# Substitutions in a nanobody designed against Cas2

The target was the CRISPR-associated protein Cas2 from Pseudomonadota.

Target sequence: MANYIVAYDLHTPGQDYKSLREAFEAYGYYYKPLRSTWLIKTTQSSEQIRNNLMRVLDSNDKLIVLKLSGEAAWTNGFDNDWLQGFLNSP

Starting nanobody, numbered sequentially along the chain: QVQLQESGGGLVQPGGSLRLSCAASGFTSDINSMGWFRQAPGKEREFVAASHLKFGVTNYADSVKGRFTISTDNAKNTVYLQMNSLNSGDTAVYYCAALVNAKGISLDPKAYDYWGQGTQVTVSS

Structure prediction before any mutation:
Amino acid sequence: MANYIVAYDLHTPGQDYKSLREAFEAYGYYYKPLRSTWLIKTTQSSEQIRNNLMRVLDSNDKLIVLKLSGEAAWTNGFDNDWLQGFLNSP
Amino acid sequence: QVQLQESGGGLVQPGGSLRLSCAASGFTSDINSMGWFRQAPGKEREFVAASHLKFGVTNYADSVKGRFTISTDNAKNTVYLQMNSLNSGDTAVYYCAALVNAKGISLDPKAYDYWGQGTQVTVSS
Repeated sequence: MANYIVAYDLHTPGQDYKSLREAFEAYGYYYKPLRSTWLIKTTQSSEQIRNNLMRVLDSNDKLIVLKLSGEAAWTNGFDNDWLQGFLNSP
Repeated sequence: QVQLQESGGGLVQPGGSLRLSCAASGFTSDINSMGWFRQAPGKEREFVAASHLKFGVTNYADSVKGRFTISTDNAKNTVYLQMNSLNSGDTAVYYCAALVNAKGISLDPKAYDYWGQGTQVTVSS
């Protein structure tokens, strides 16, 4: 299992991308810390994640998938226990 | 209710391959994901692989990644486990499981709502 951060820029601001939310939630181990950012844990590669999520994006949307090294820091307002568990589990 | 029926288990030599199948029947429209777990004698049931039926997200146990492939046939409500490069550590009863009460796949057997009866896989020379 590996940890990923996924960020996107959707061409229609304010639109509710329900299918995109559902596609992230399908991973089963996820957290949405910011409006256009998700954290997921999966055995999929970055390329597989991108290809999977592209199915619910249009051609004008932008998305990037980055594998995390494990070092992290955050300000107040996040679920500390969740984040610590995410970073410490393999 | 959902009923799960596994098939395809058996005896195989090290390095060999098997393909397990699990057919779901009953109220299958509520199934979000299906998975495979295994239990060797004297050990706890462990996660093998899972797939989300709508979005095709998959996860594998580290011990089987690269050797096992989970796939689905939506028309038949069937999930498959292709097992390649088998070794003695893969000997176990393999269980199919279905999840209806969560949005995504899970590695936790306690999250799964329905279980098959299991099929024996034995890897020996």

Nothing was measured in the laboratory, and every structure and outcome described here was computed.

## Round 1: H52→W/F55→E/V57→F/L107→Y

With H52→W/F55→E/V57→F/L107→Y, predicted binding deteriorated sharply relative to the parent, the best design so far and here the starting nanobody. In the parent, three binder CDR2 residues converged on a target helix: H52 lay against A26, F55 covered E22, A23, A26 and V56, and V57 touched A26 and Y27. Binder L107, in CDR3, rested on target M1.

The variant could not be placed reliably on the target. Larger rings may have crowded the interface, and a glutamate at binder position 55 may have been repelled by target E22, but no single substitution could be blamed.

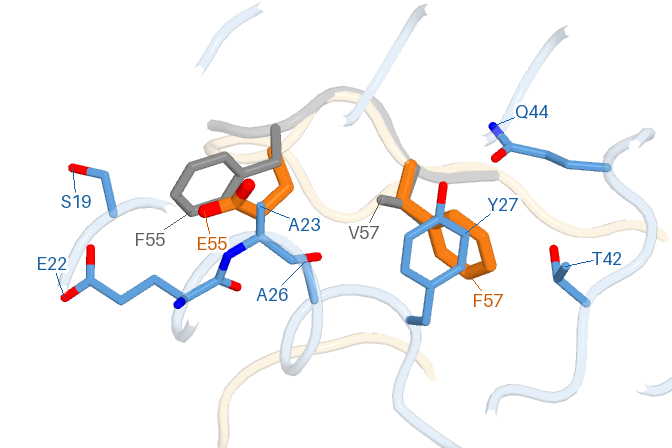
V57→F and F55→E are overlaid on the parent's pose near target E22, A23, A26 and Y27, with old side chains gray, new ones orange and target residues blue. Dashes in these pictures mark polar contacts in a single prediction; the text follows the consensus of the predictions, so the two can differ.

## Round 2: H52→Y/F55→L/N59→G/G104→V

Modeling suggested that H52→Y/F55→L/N59→G/G104→V greatly loosened binding. Besides altering two helix contacts, the set removed the side chain of binder N59 in CDR2, which had touched target M1 and hydrogen-bonded to T42 and the backbone of T43. It also added a branched side chain at CDR3 position 104, where glycine had grazed target E25, A26 and G28. No dependable binding mode emerged, and lost hydrogen bonds and added bulk were both plausible causes.

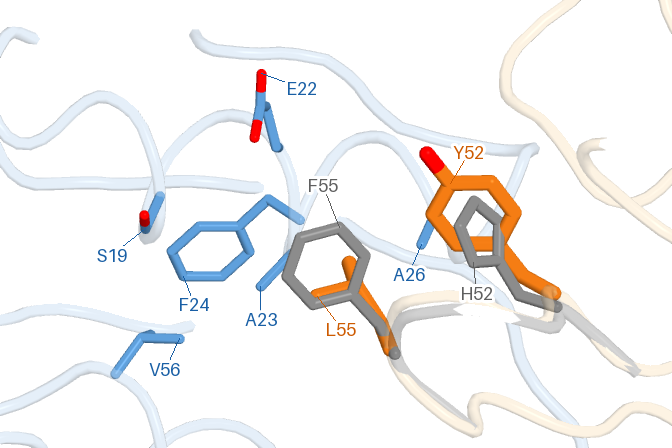
F55→L and H52→Y are overlaid on the parent's pose beside target E22, A23, A26 and V56.

## Round 3: D113→S

D113→S was expected to improve binding. Neither the aspartate nor the serine at this CDR3 position made a lasting contact with the target, so the contacts did not explain the gain. An indirect effect on loop shape or overall charge was possible. The variant became the new parent.

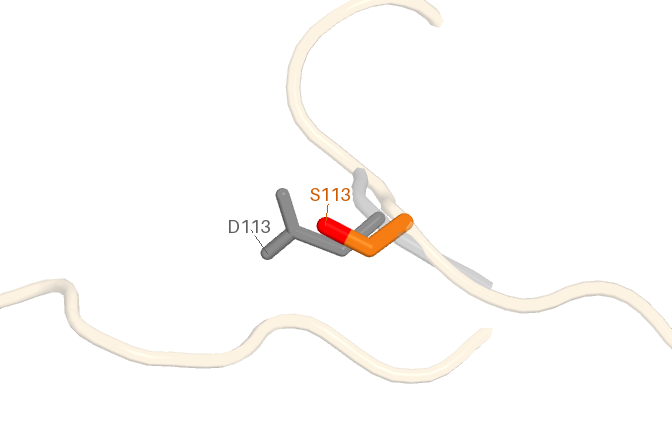
D113→S is shown with no target residue close enough to be drawn.

## Round 4: V57→L

Once V57→L was made, the binder was predicted to grip the target far more loosely than the parent did. The CDR2 valine had sat against target A26 and Y27, whereas the leucine variant had no well-defined position on the target. Leucine is also hydrophobic, but it is longer and branches farther from the backbone. The result therefore suggested that this site required a particular size and shape as well as a nonpolar surface. V57 was retained.

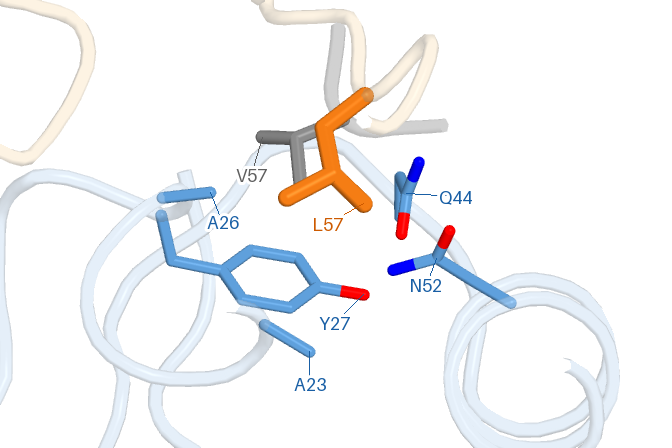
V57→L is shown among target A23, A26, Y27, Q44 and N52.

## Round 5: G104→S

For G104→S, computed binding fell far below that of the parent. The glycine had made only glancing contact with target E25, A26 and G28, where the helix gives way to a loop, yet even a small side chain left the complex poorly determined. Glycine may have allowed a close approach or a backbone turn unfavorable to other residues. Either could have helped position the neighboring binder I105, whose backbone hydrogen-bonded to that of target A26.

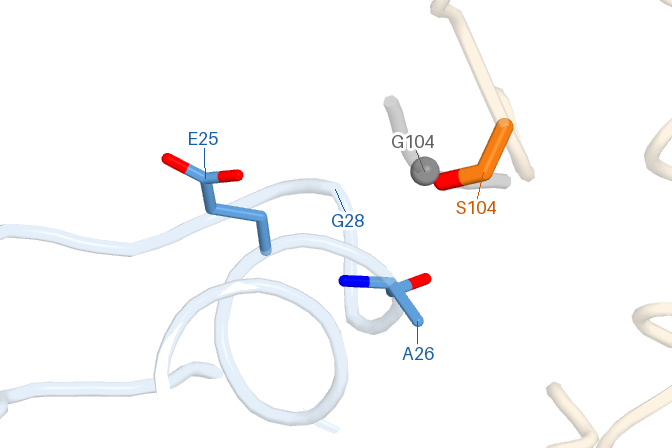
G104→S is overlaid on the parent's pose next to target E25, A26 and G28.

## Round 6: F55→Q/V57→P/G104→D/I105→R

The calculations indicated that F55→Q/V57→P/G104→D/I105→R loosened binding severely. All four binder positions had faced target A26, with F55 also covering E22 and A23, V57 touching Y27, and I105 supplying the backbone hydrogen bond. No credible pose was found for the variant. Polar and charged groups probably suited this largely nonpolar patch poorly, although the set also altered positions 57 and 104, each already sensitive to a single change.

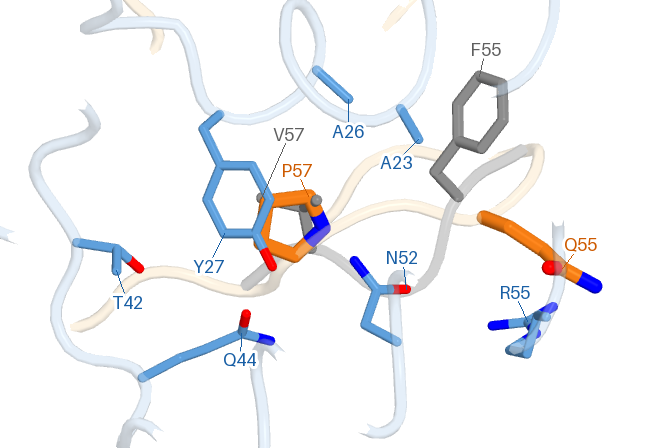
F55→Q and V57→P are overlaid on the parent's pose near target A23, A26, Y27 and Q44.

## Round 7: G56→D

G56→D was expected to leave binding essentially as it was. The backbone of this CDR2 glycine had hydrogen-bonded to target Q44 and N52. Aspartate preserved both bonds and added a salt bridge to target R55. The cost of stripping water from the charged groups may have offset their attraction. The position evidently had room for a side chain, but the substitution was not carried forward.

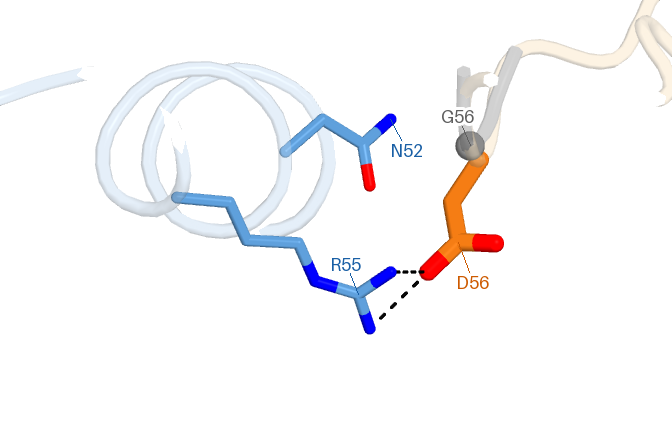
G56→D is shown beside target N52 and R55.

## Round 8: G104→T

With G104→T in place, the binder's predicted grip was much weaker than the parent's. The light contacts of glycine with target E25, A26 and G28 gave way to an uncertain docking arrangement, as they had with serine. Two isolated substitutions now supported the inference that this CDR3 position needed the compactness or backbone freedom of glycine.

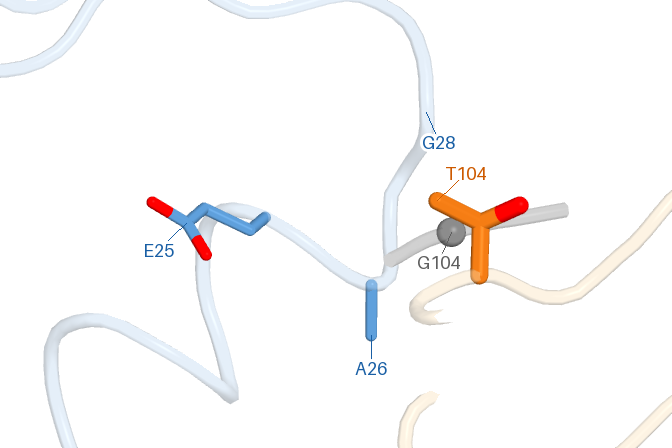
G104→T is shown beside target E25, A26 and G28.

## Round 9: G56→P

For G56→P, predicted binding improved relative to the parent. Proline kept the backbone hydrogen bond to target Q44, gave up the one to N52, and packed against both N52 and R55 on a second target helix. Its ring may have supplied useful contact surface while stiffening CDR2 in a suitable conformation, neither of which aspartate would have done as well. This variant became the parent, carrying D113→S and G56→P.

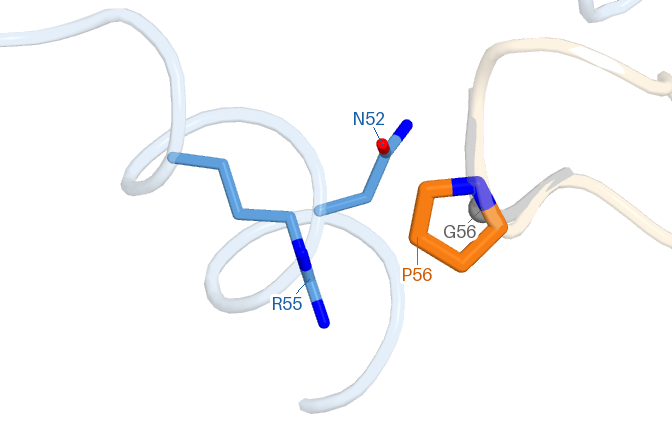
G56→P is shown next to target N52 and R55.

## Round 10: N59→D

Modeling suggested that N59→D loosened binding drastically. In the parent, the CDR2 asparagine lay against target M1 and hydrogen-bonded to T42 and T43, including the T43 backbone. The aspartate variant could not be docked with any certainty. Aspartate has nearly the same shape as asparagine, but its side chain is charged and cannot ordinarily donate hydrogen bonds. The site therefore appeared to need the neutral amide, and N59 was kept.

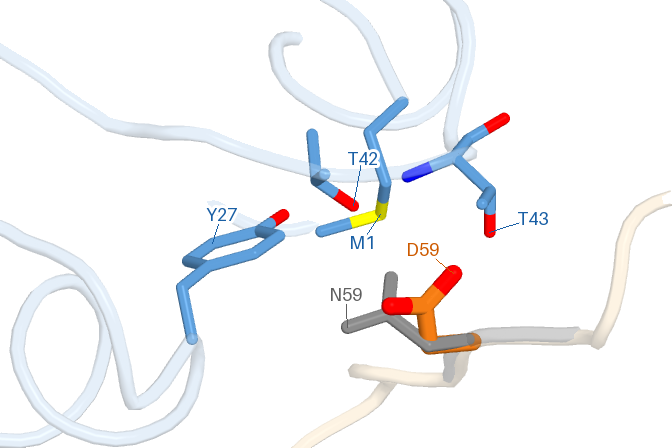
N59→D is overlaid on the parent's pose among target M1, Y27, T42 and T43.

## Round 11: S33→A/L53→A/L107→Q/P109→E

S33→A/L53→A/L107→Q/P109→E was expected to strengthen binding. Binder positions 33 in CDR1, 53 in CDR2 and 109 in CDR3 had no persistent target contact before or after the change. At position 107, leucine had only brushed target M1 in the parent, whereas glutamine packed against it. Binder N59 also gained packing against target T43.

Closer seating around M1 and T43 may have accounted for the gain, but the credit could not be assigned to any one substitution. All four were carried into the new parent.

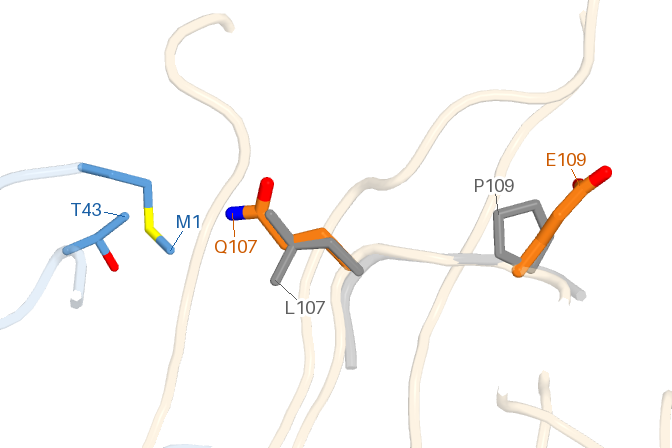
L107→Q and P109→E are shown with target M1 and T43.

## Round 12: K110→R

After K110→R, the binder was predicted to hold the target about as tightly as the parent did. The exchange preserved a positive charge in CDR3, and neither side chain engaged the target consistently, which probably explained the lack of effect. K110 was retained.

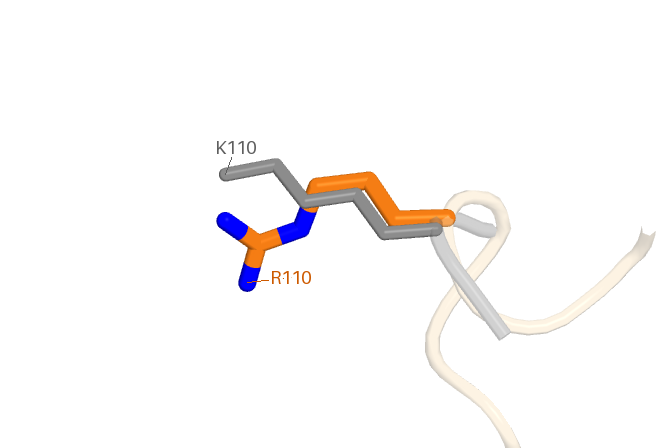
K110→R is shown with no target residue within drawing range.

## Round 13: A111→R

For A111→R, computed binding remained about the same. Neither alanine nor the much larger arginine at this CDR3 position formed a stable target contact. Elsewhere, binder framework residue K65 lost its packing on target T43, and binder Q107 lost its packing on M1. These contacts were apparently modest contributors on their own. The substitution was not adopted.

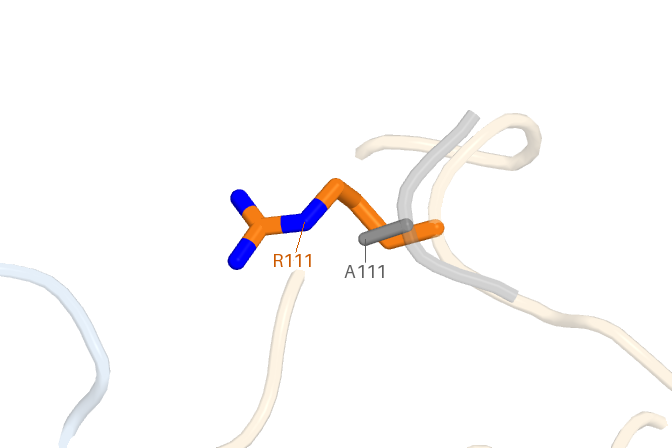
A111→R is shown without target residues, none being near enough to draw.

## Round 14: N32→T

The modeled complex suggested that N32→T did not appreciably change binding. This CDR1 position made no sustained contact with the target as either residue. Binder N59 no longer packed against target T43, but that small shift carried no evident penalty. The parent was unchanged.

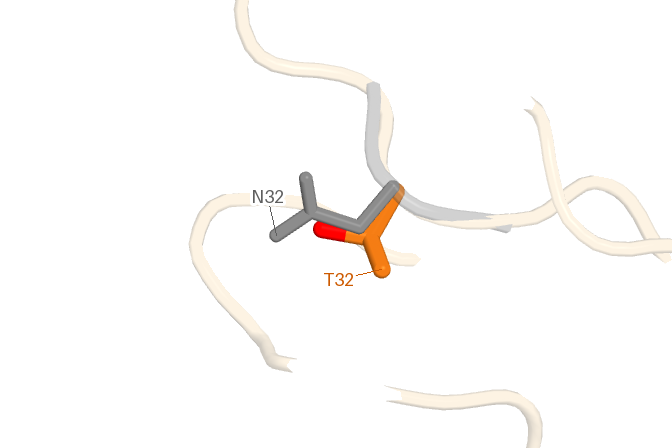
N32→T is shown with no target residue nearby to draw.

## Round 15: T28→I/T58→P/K103→D/I105→F

T28→I/T58→P/K103→D/I105→F was expected to weaken binding greatly. In the parent's CDR3, K103 had packed against target E25 and formed a salt bridge with it, while I105 had touched Y27 and made its backbone bond to A26. Binder T58 in CDR2 had skimmed target T42, T43 and Q44, and T28 in CDR1 had made no regular contact.

The variant lacked a trustworthy pose. Placing an aspartate opposite target E25 probably turned attraction into repulsion, but proline could also have distorted CDR2, and phenylalanine could have crowded target Y27. These effects were not separated.

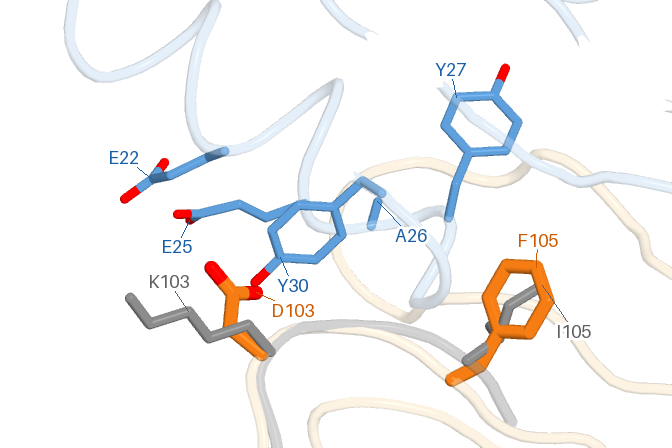
K103→D and I105→F are overlaid on the parent's pose near target E22, E25, A26 and Y27.

## Round 16: H52→D/F55→L/P56→N/G104→M

Once H52→D/F55→L/P56→N/G104→M was introduced, the predicted grip was far looser than the parent's. The set replaced the two binder rings lying on target A26, removed the proline that packed on N52 and R55, and put a long side chain close to E25, A26 and G28. The resulting complex was ill-defined. Given rounds 5 and 8, losing G104 may have been sufficient, so the round revealed little about the other three positions.

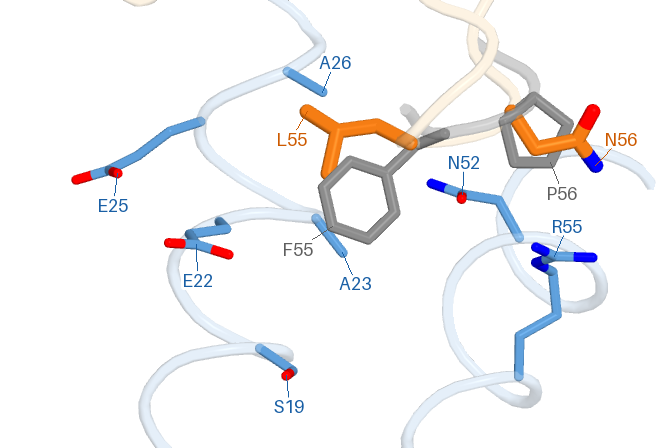
F55→L and P56→N are overlaid on the parent's pose near target E22, A23, A26, N52 and R55.

## Final design

The best design came from round 11 and carried S33→A/L53→A/G56→P/L107→Q/P109→E/D113→S. Its interface was modeled with confidence, and its predicted binding was far better than that of the starting nanobody.

Final sequence: QVQLQESGGGLVQPGGSLRLSCAASGFTSDINAMGWFRQAPGKEREFVAASHAKFPVTNYADSVKGRFTISTDNAKNTVYLQMNSLNSGDTAVYYCAALVNAKGISQDEKAYSYWGQGTQVTVSS

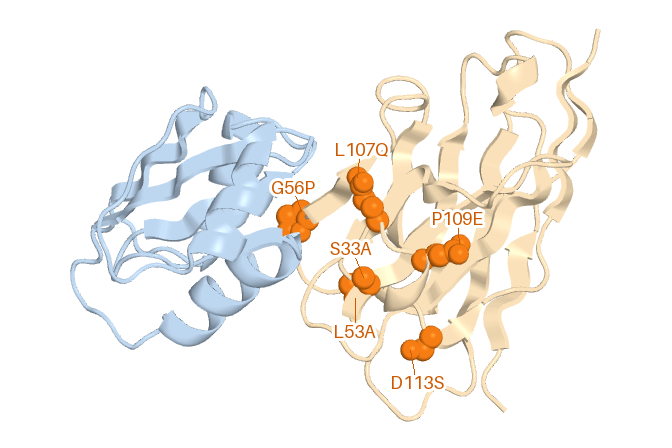
The final complex is shown with the target pale blue, the binder pale orange and the side chains that differ from the start as orange spheres.

## What the predictions favored

The interface centered on the target helix around A26, contacted by binder H52, F55, V57 and I105. The predictions favored compact valine at 57 and glycine at 104, beside the helix end. The rings at 52 and 55, the isoleucine at 105 and the lysine at 103 were changed only in combinations, so the case for keeping them rested mainly on their contacts. Binder K54, which was never varied, and K103 supplied positive charges opposite target E22 and E25.

Around target T42 and T43, the predictions favored a neutral amide at binder position 59, accompanied by hydrogen bonds to T43 from the framework Y60 backbone and K65. Proline at 56 suited target N52 and R55 better than glycine or aspartate. Glutamine at 107, against target M1, belonged to a favorable set, and serine at 113 helped without direct contact.

Changes at binder positions 32, 110 and 111 made little predicted difference. The clearest changes to avoid were lengthening V57, charging N59 with an acid and adding a side chain at G104, with acidic residues opposite target E22 or E25 a likely further liability.